Scientist: The target is a DRTGG domain-containing protein from an Acidobacteriota bacterium: MANPASSKSLTLADVRDLLEAEVLNGNDLSIKVETIGAADLLSDVLATSKPGTLLLTGLVSAQVIRTAIITDLCGVVFVRGKRPTEDIISLARESNIPVLATKLRMFEAAGRLYKAISEIQ

The starting nanobody, numbered sequentially: QVQLQESGGGLVQAGGSLRLSCAVSGSISSINRVGWYRQAPGKQREFVASISSSGRTSYRDSVKGRFTISRDNAKNTVYLQMNSLKPEDTAVYYCNARGGIYGGRLELFSYWGQGTQVTVSS

Computed backbone of the complex, before any changes:
């Protein structure tokens, strides 16, 4: 049987539910998450992110959205109840970058997503 | 330094199809994403679809399944195939190219085309 390895992955809708997240911008939550990254330093995101990465971050800055555009992130999740300002949300909307926010701290958020990915595979 | 020329707009009956083209020329190596935006009279410009340099696509929810964005690298041209058109799709459609430059801060640059009118009659 030559069925390739499962391509099943989380969607942004799954992430919303798993992290009990509020959607601050998003036109299409069926987008698949290729990988998950957790970083508060943009240099780490720029150096290591792959297209389709969902970024978990506590950094509230327009630079996060700019990085998402350039590195082709599938979305950004702000953790610890951090909320982006309206200017940041407007930039995300303008560029169609999904943005979620969760009250969960980084470790819990990353842990829930890691567990969910492990159960799919 | 980047020029975008849209074409393919026009008048079509509801249920019909159009294919928009965006020819990209100039200093294109710095471009990370090409997309389509639209603006109806009296409304804010809104995102329609985009395709990244890695080939990932993104769509506004209301057009997903009806519109397809694609790229022909040999022609440096991005296409928007619009099927099952509805009167609410009536707008000027703009091609947009985005890139970034890092000089201690990440700065974005955007280039816009002149726009092409799409009119969907009922």
């Amino acid at each position: 049987m030559a069925n390739p390895a499962s391509s099943k992955s989380l969607t942004l809708a799954d992430v919303r539910d798993l992290l009990e997240a509020e959607v601050l911008n998003g036109n299409d939550l069926s987008i698949k998450v290729e990988t998950i990254g957790a970083a508060d330093l943009l240099s780490d995101v720029l150096a290591t992110s792959k297209p389709g990465t969902l970024l978990l971050t506590g950094l509230v800055s327009a630079q996060v959205i700019r990085t998402a555009i350039i590195t082709d992130l599938c979305g950004v999740v702000f953790v610890r109840g951090k909320r982006p300002t309206e200017d940041i949300i407007s930039l995300a909307r303008e560029s169609n970058i999904p943005v979620l926010a969760t009250k969960l701290r980084m470790f819990e958020a990353a842990g829930r997503l890691y567990k969910a990915i492990s159960e799919i595979q | 330094q980047v020029q975008l020329q849209e074409s393919g707009g026009g008048l079509v009956q509801a249920g019909g199809s159009l294919r928009l083209s965006c020819a990209v020329s100039g200093s294109i190596s710095s471009i990370n994403r090409v997309g389509w935006y639209r603006q109806a009279p009296g409304k804010q410009r809104e995102f329609v679809a985009s395709i990244s340099s890695s080939g990932r696509t993104s769509y506004r929810d209301s057009v997903k399944g009806r519109f397809t964005i694609s790229r022909d690298n040999a022609k440096n041209t991005v296409y928007l195939q619009m099927n099952s058109l509805k009167p609410e799709d009536t707008a000027v459609y703009y091609c947009n190219a985005r890139g970034g430059i890092y000089g201690g801060r990440l700065e974005l640059f955007s280039y816009w085309g002149q726009g092409t009118q799409v009119t969907v009659s009922s």

Colleague: All structures and outcomes here come from comparing predicted interfaces, not from measurement.

Scientist: What does R98F do in CDR3?

Colleague: R98 starts with a hydrogen bond to target S95. The calculation favors the mutation, making it the incumbent. F98 rests against target I69 and S95, and binder L108 also reaches I69, while binder R33 gains a bond to the S95 backbone. A nonpolar ring probably suits this partly hydrophobic patch better than a charge.

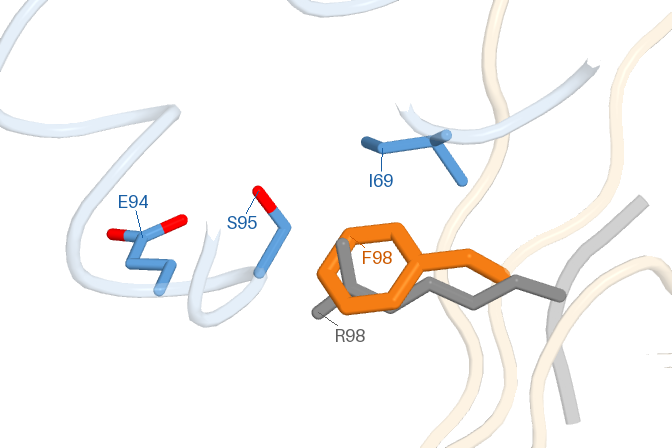
R98F is shown with the old side chain in gray, the new one in orange, and target I69, E94 and S95 in blue. In every panel, a dashed line is a polar contact in that particular model; a bond that most other predictions lack is treated as absent in the text.

Scientist: With F98 kept, what about R105K in the same loop?

Colleague: R105 only grazes target Q63. The calculation has no real preference, so the incumbent stays. Lysine keeps the charge and the marginal contact, which may explain the tie despite small gains elsewhere.

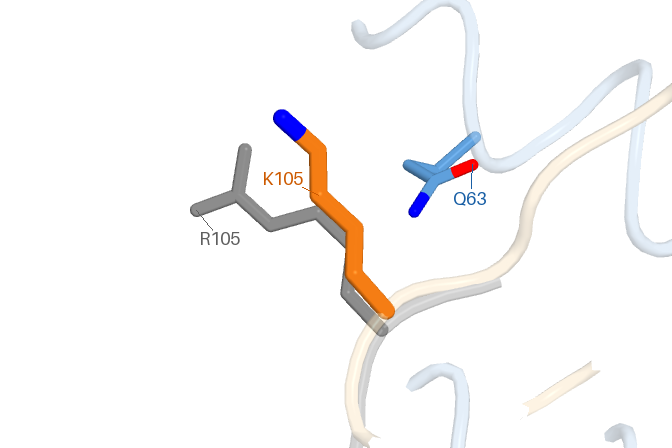
R105K is shown beside target Q63.

Scientist: And its neighbor, L106E?

Colleague: L106 nestles against target R66, T67 and I70, and its backbone hydrogen-bonds to Q63. This mutation is strongly disfavored. Glutamate holds no lasting contact, suggesting that this helix needs nonpolar packing even with positive R66 nearby.

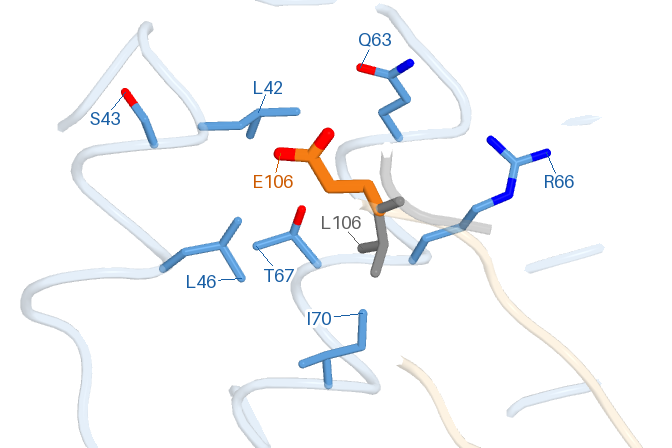
L106E appears with target residues including Q63, R66, T67 and I70.

Scientist: How does F98D+R105H fare?

Colleague: F98 covers target I69 and S95, while R105 skims Q63. The calculation heavily disfavors the pair and cannot place the nanobody reliably. Putting a carboxylate against target I69 may be costly, though neither mutation is isolated here.

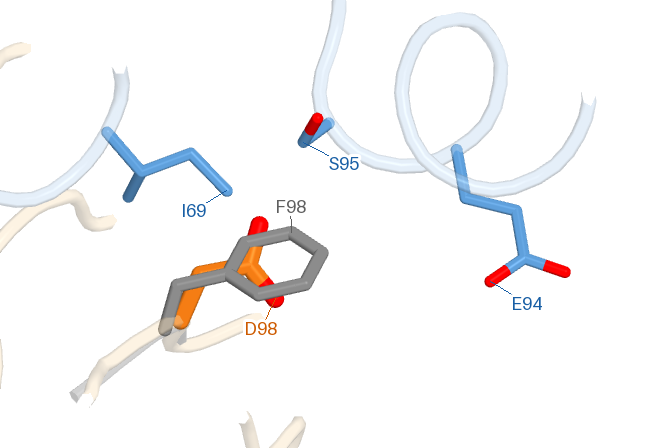
F98D is overlaid on the incumbent's pose near target I69, E94 and S95.

Scientist: What happens with R56E in CDR2?

Colleague: R56 forms a salt bridge with target D72 and lies along P51, G52 and C74. Reversing its charge is strongly disfavored. No dependable binding arrangement emerges, plausibly because glutamate repels the aspartate that arginine attracts.

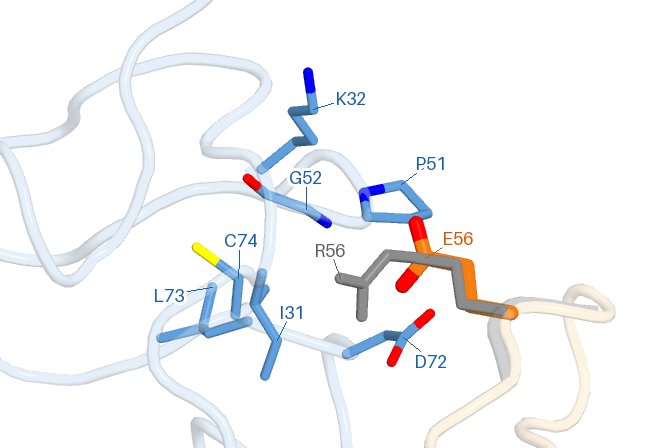
R56E is overlaid on the incumbent's pose near target P51, G52, D72 and C74.

Scientist: Back in CDR3, what about F98N+G99I?

Colleague: F98 sits on target I69 and S95, and G99 brushes I70. The pair is neither favored nor disfavored, and the incumbent stands. N98 hardly reaches the ring's partners, and I99 has no stable contact. Gains elsewhere may compensate: binder F47 meets target N27, and binder S50 and the Y59 backbone bond to target N96 and D28, respectively.

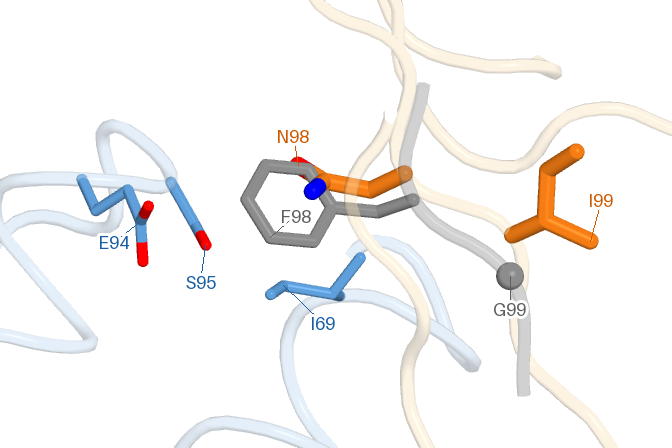
F98N+G99I is shown with target I69, E94 and S95.

Scientist: And R33H+R56L?

Colleague: R33, in CDR1, bonds to the backbone of target S95, while R56 pairs with target D72. The calculation sharply disfavors this round, leaving the nanobody's placement uncertain. Losing two long, positive hydrogen-bond donors is a likely cause, but their shares cannot be separated.

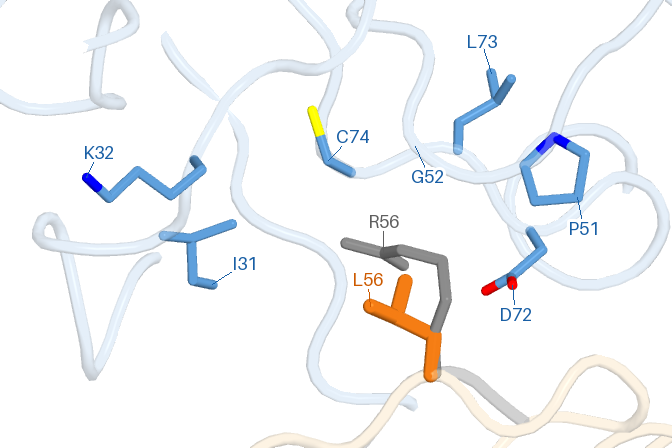
R56L is overlaid on the incumbent's pose beside target P51, G52, D72 and C74.

Scientist: What comes of F98L+R105K?

Colleague: F98 contacts target I69 and S95, with R105 at the edge of Q63. The calculation is indifferent, so neither mutation is kept. Both new residues retain those contacts, although binder R56 loses some packing against target D72. Position 98 apparently can use hydrophobic bulk without an aromatic ring.

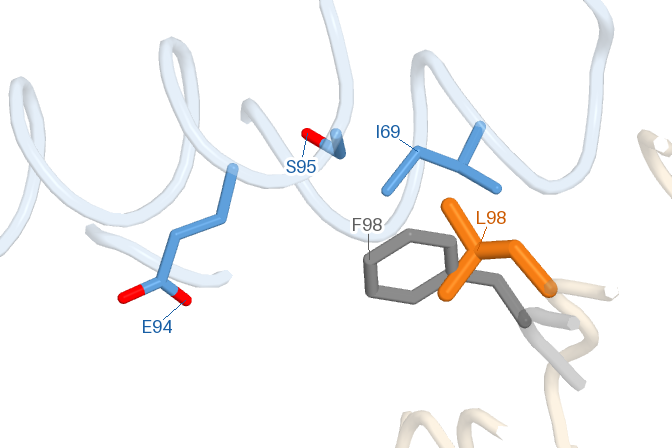
F98L appears beside target I69, E94 and S95.

Scientist: What about R33F?

Colleague: R33 donates its hydrogen bond to the target's S95 backbone. Phenylalanine is strongly disfavored, and the model settles on no trustworthy complex. The ring cannot donate that bond, which probably contributes.

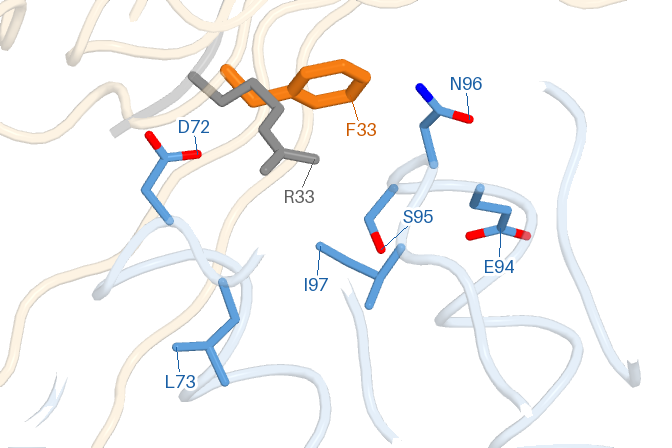
R33F is shown among target residues including D72, S95 and N96.

Scientist: How about F98E?

Colleague: The ring being replaced leans on target I69 and S95. This is disfavored by a wide margin. Glutamate scarcely reaches either, while binder L106 loses target T67 and binder L108 loses I69. A negative charge near target E94 may unsettle the loop's hydrophobic packing.

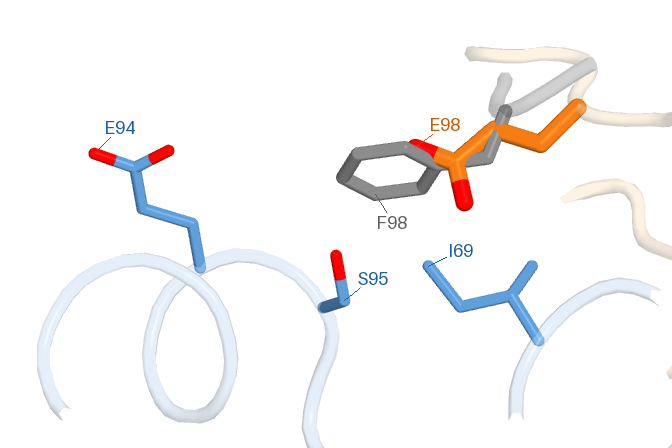
F98E is drawn with target I69, E94 and S95.

Scientist: And R33Y?

Colleague: Again, R33's partner is the target's S95 backbone. The calculation strongly disfavors tyrosine. It lies against target S95 and N96 without that hydrogen bond. Binder S58 loses its bond to target N96, and binder R56 loses packing on D72. Binder N32, F47 and S50 gain contacts, but these apparently cannot replace the lost interactions.

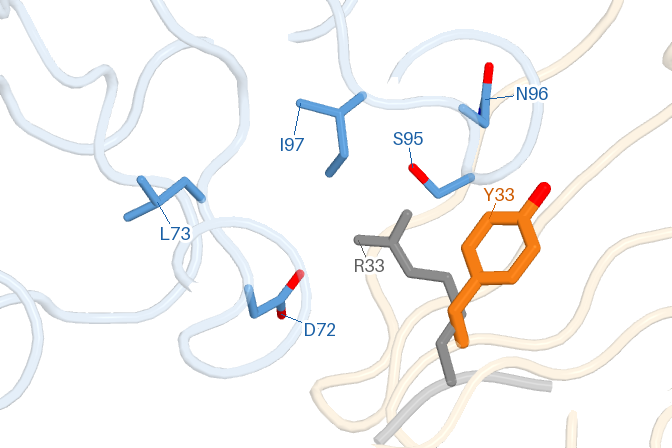
R33Y appears with target residues including D72, S95 and N96.

Scientist: What does S52A+R56I do in CDR2?

Colleague: Both original residues hold target D72, S52 by a hydrogen bond and R56 by a salt bridge. The pair is heavily disfavored, with no reliable placement. Neither replacement offers a polar group, so the aspartate is probably left short of partners.

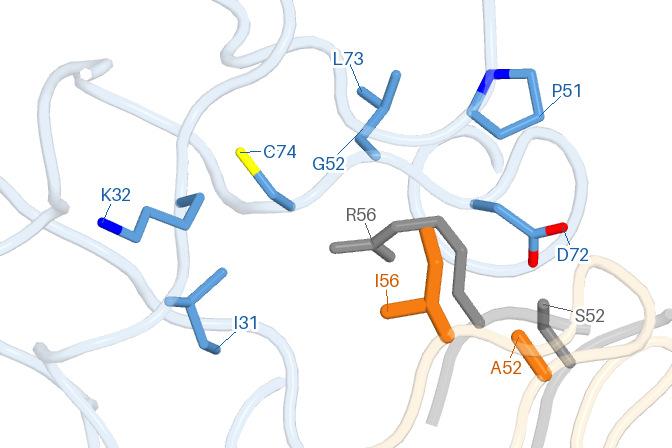
S52A+R56I is shown near target P51, G52, D72 and C74.

Scientist: What about F98N alone?

Colleague: It replaces the ring on target I69 and S95, and the calculation strongly disfavors it. Asparagine makes only glancing contact with those two and E94, so lost packing is a plausible cause. The earlier tie implies that G99I offsets this loss, though I99's own contacts do not explain how.

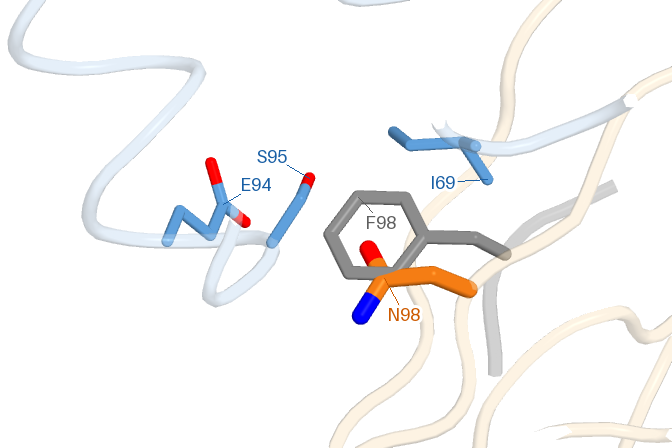
F98N is drawn beside target I69, E94 and S95.

Scientist: How does R33K+L106I fare?

Colleague: R33 bonds to the target's S95 backbone, and L106 engages target Q63, R66, T67 and I70. The pair is favored and joins F98 in the incumbent. K33 bonds to the backbones of both target S95 and N96, while I106 keeps leucine's contacts and adds target L46. Binder N32, F47 and S50 gain contacts, and R56 loses packing on target D72. Both mutations conserve the chemistry and may refine the fit, but neither can take sole credit.

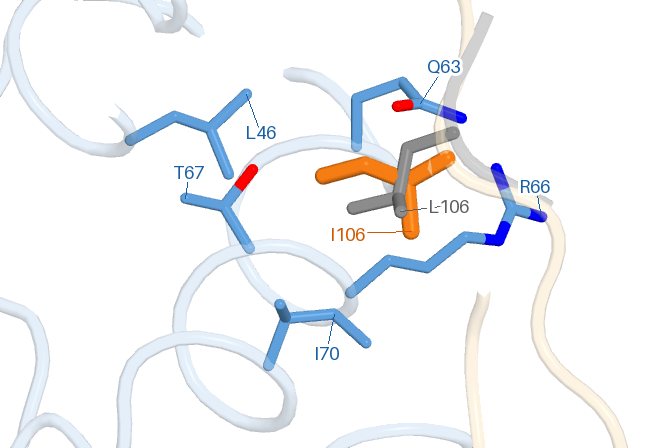
L106I is shown with target L46, Q63, R66, T67 and I70.

Scientist: From there, what does S110K do in CDR3?

Colleague: S110 has no consistent partner on the target. The calculation favors lysine, which is carried forward. K110 forms a salt bridge with target E94, probably because it adds both reach and a complementary charge. Binder Y37 and N96 also gain bonds to the backbones of target R93 and E94, respectively, and binder L108 meets target L91.

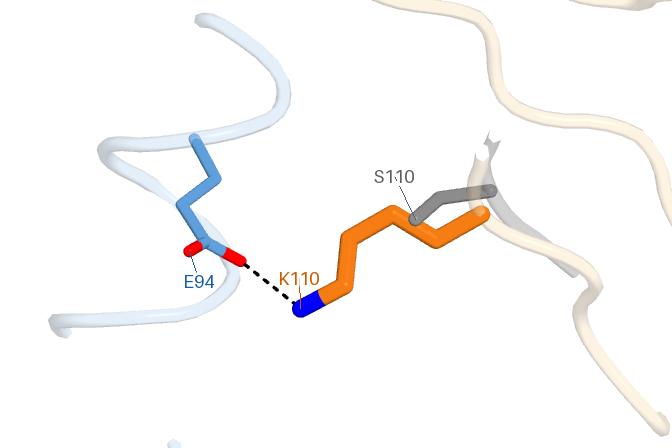
S110K appears beside target E94.

Scientist: What about K33Q+I106L?

Colleague: K33 bonds to the target backbone at S95 and N96. I106 lies on target R66, T67 and I70, with a backbone bond to Q63. This round is disfavored. Q33 keeps only the S95 bond, and L106 keeps the packing but lacks the Q63 bond. Those losses may outweigh a new bond from binder N32 to the target's I70 backbone, though the cost cannot be assigned to either mutation.

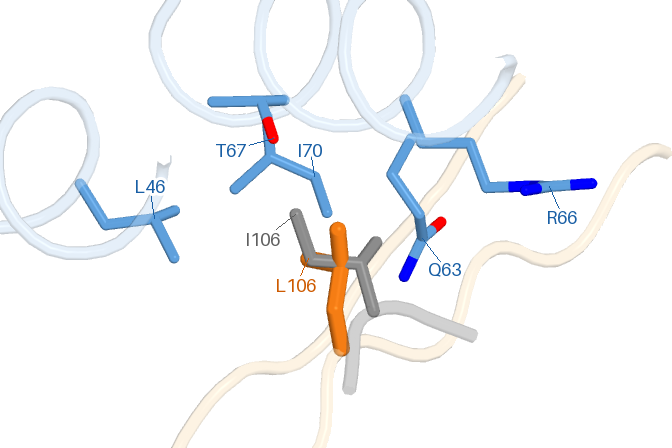
I106L is drawn with target L46, Q63, R66, T67 and I70.

Scientist: And Y59R+N96E on the binder?

Colleague: Y59, in CDR2, bonds through its backbone to target D28, and binder N96, in CDR3, bonds to the target's E94 backbone. The calculation disfavors the pair, so the incumbent remains. R59 preserves its bond, but E96 only brushes E94, and binder Y37 and L108 lose target R93 and L91. Repulsion between the glutamates is plausible, although N96E is not tested alone.

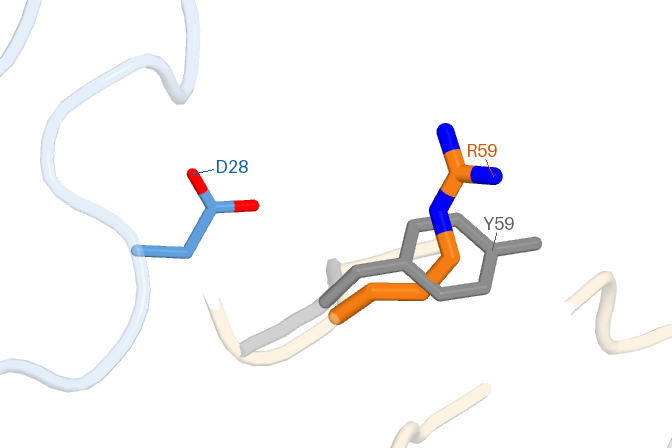
Y59R is shown beside target D28.

Scientist: Which design comes out best overall?

Colleague: The calculation strongly favors R33K+R98F+L106I+S110K over the start: QVQLQESGGGLVQAGGSLRLSCAVSGSISSINKVGWYRQAPGKQREFVASISSSGRTSYRDSVKGRFTISRDNAKNTVYLQMNSLKPEDTAVYYCNAFGGIYGGRIELFKYWGQGTQVTVSS

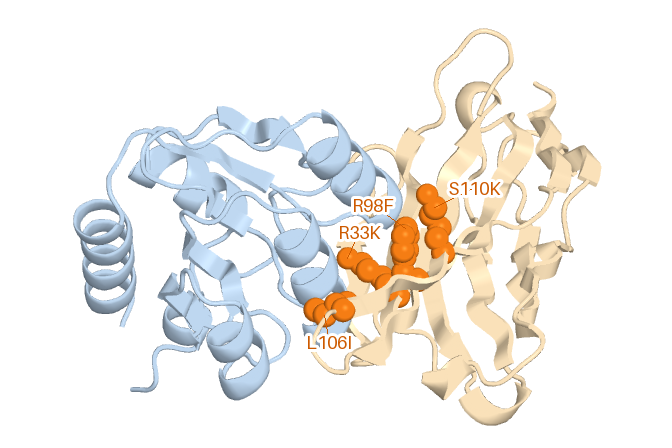
The final complex shows the target in pale blue and the binder in pale orange, with side chains that differ from the start as orange spheres.

Scientist: What does this target want from a binder?

Colleague: The predictions favor hydrophobic CDR3 side chains against the target helix bearing I69 and I70: phenylalanine or leucine at binder position 98, and isoleucine or leucine at 106, supported by L108. Around that patch, they favor flexible, positive donors: lysine or arginine at 33 for the target backbone near S95, R56 alongside S52 for target D72, and K110 for target E94. Binder position 105 accepts arginine or lysine.

They argue against aromatic rings at 33, acidic residues at 56, 98 or 106, asparagine at 98 on its own, and stripping target D72 of its polar partners.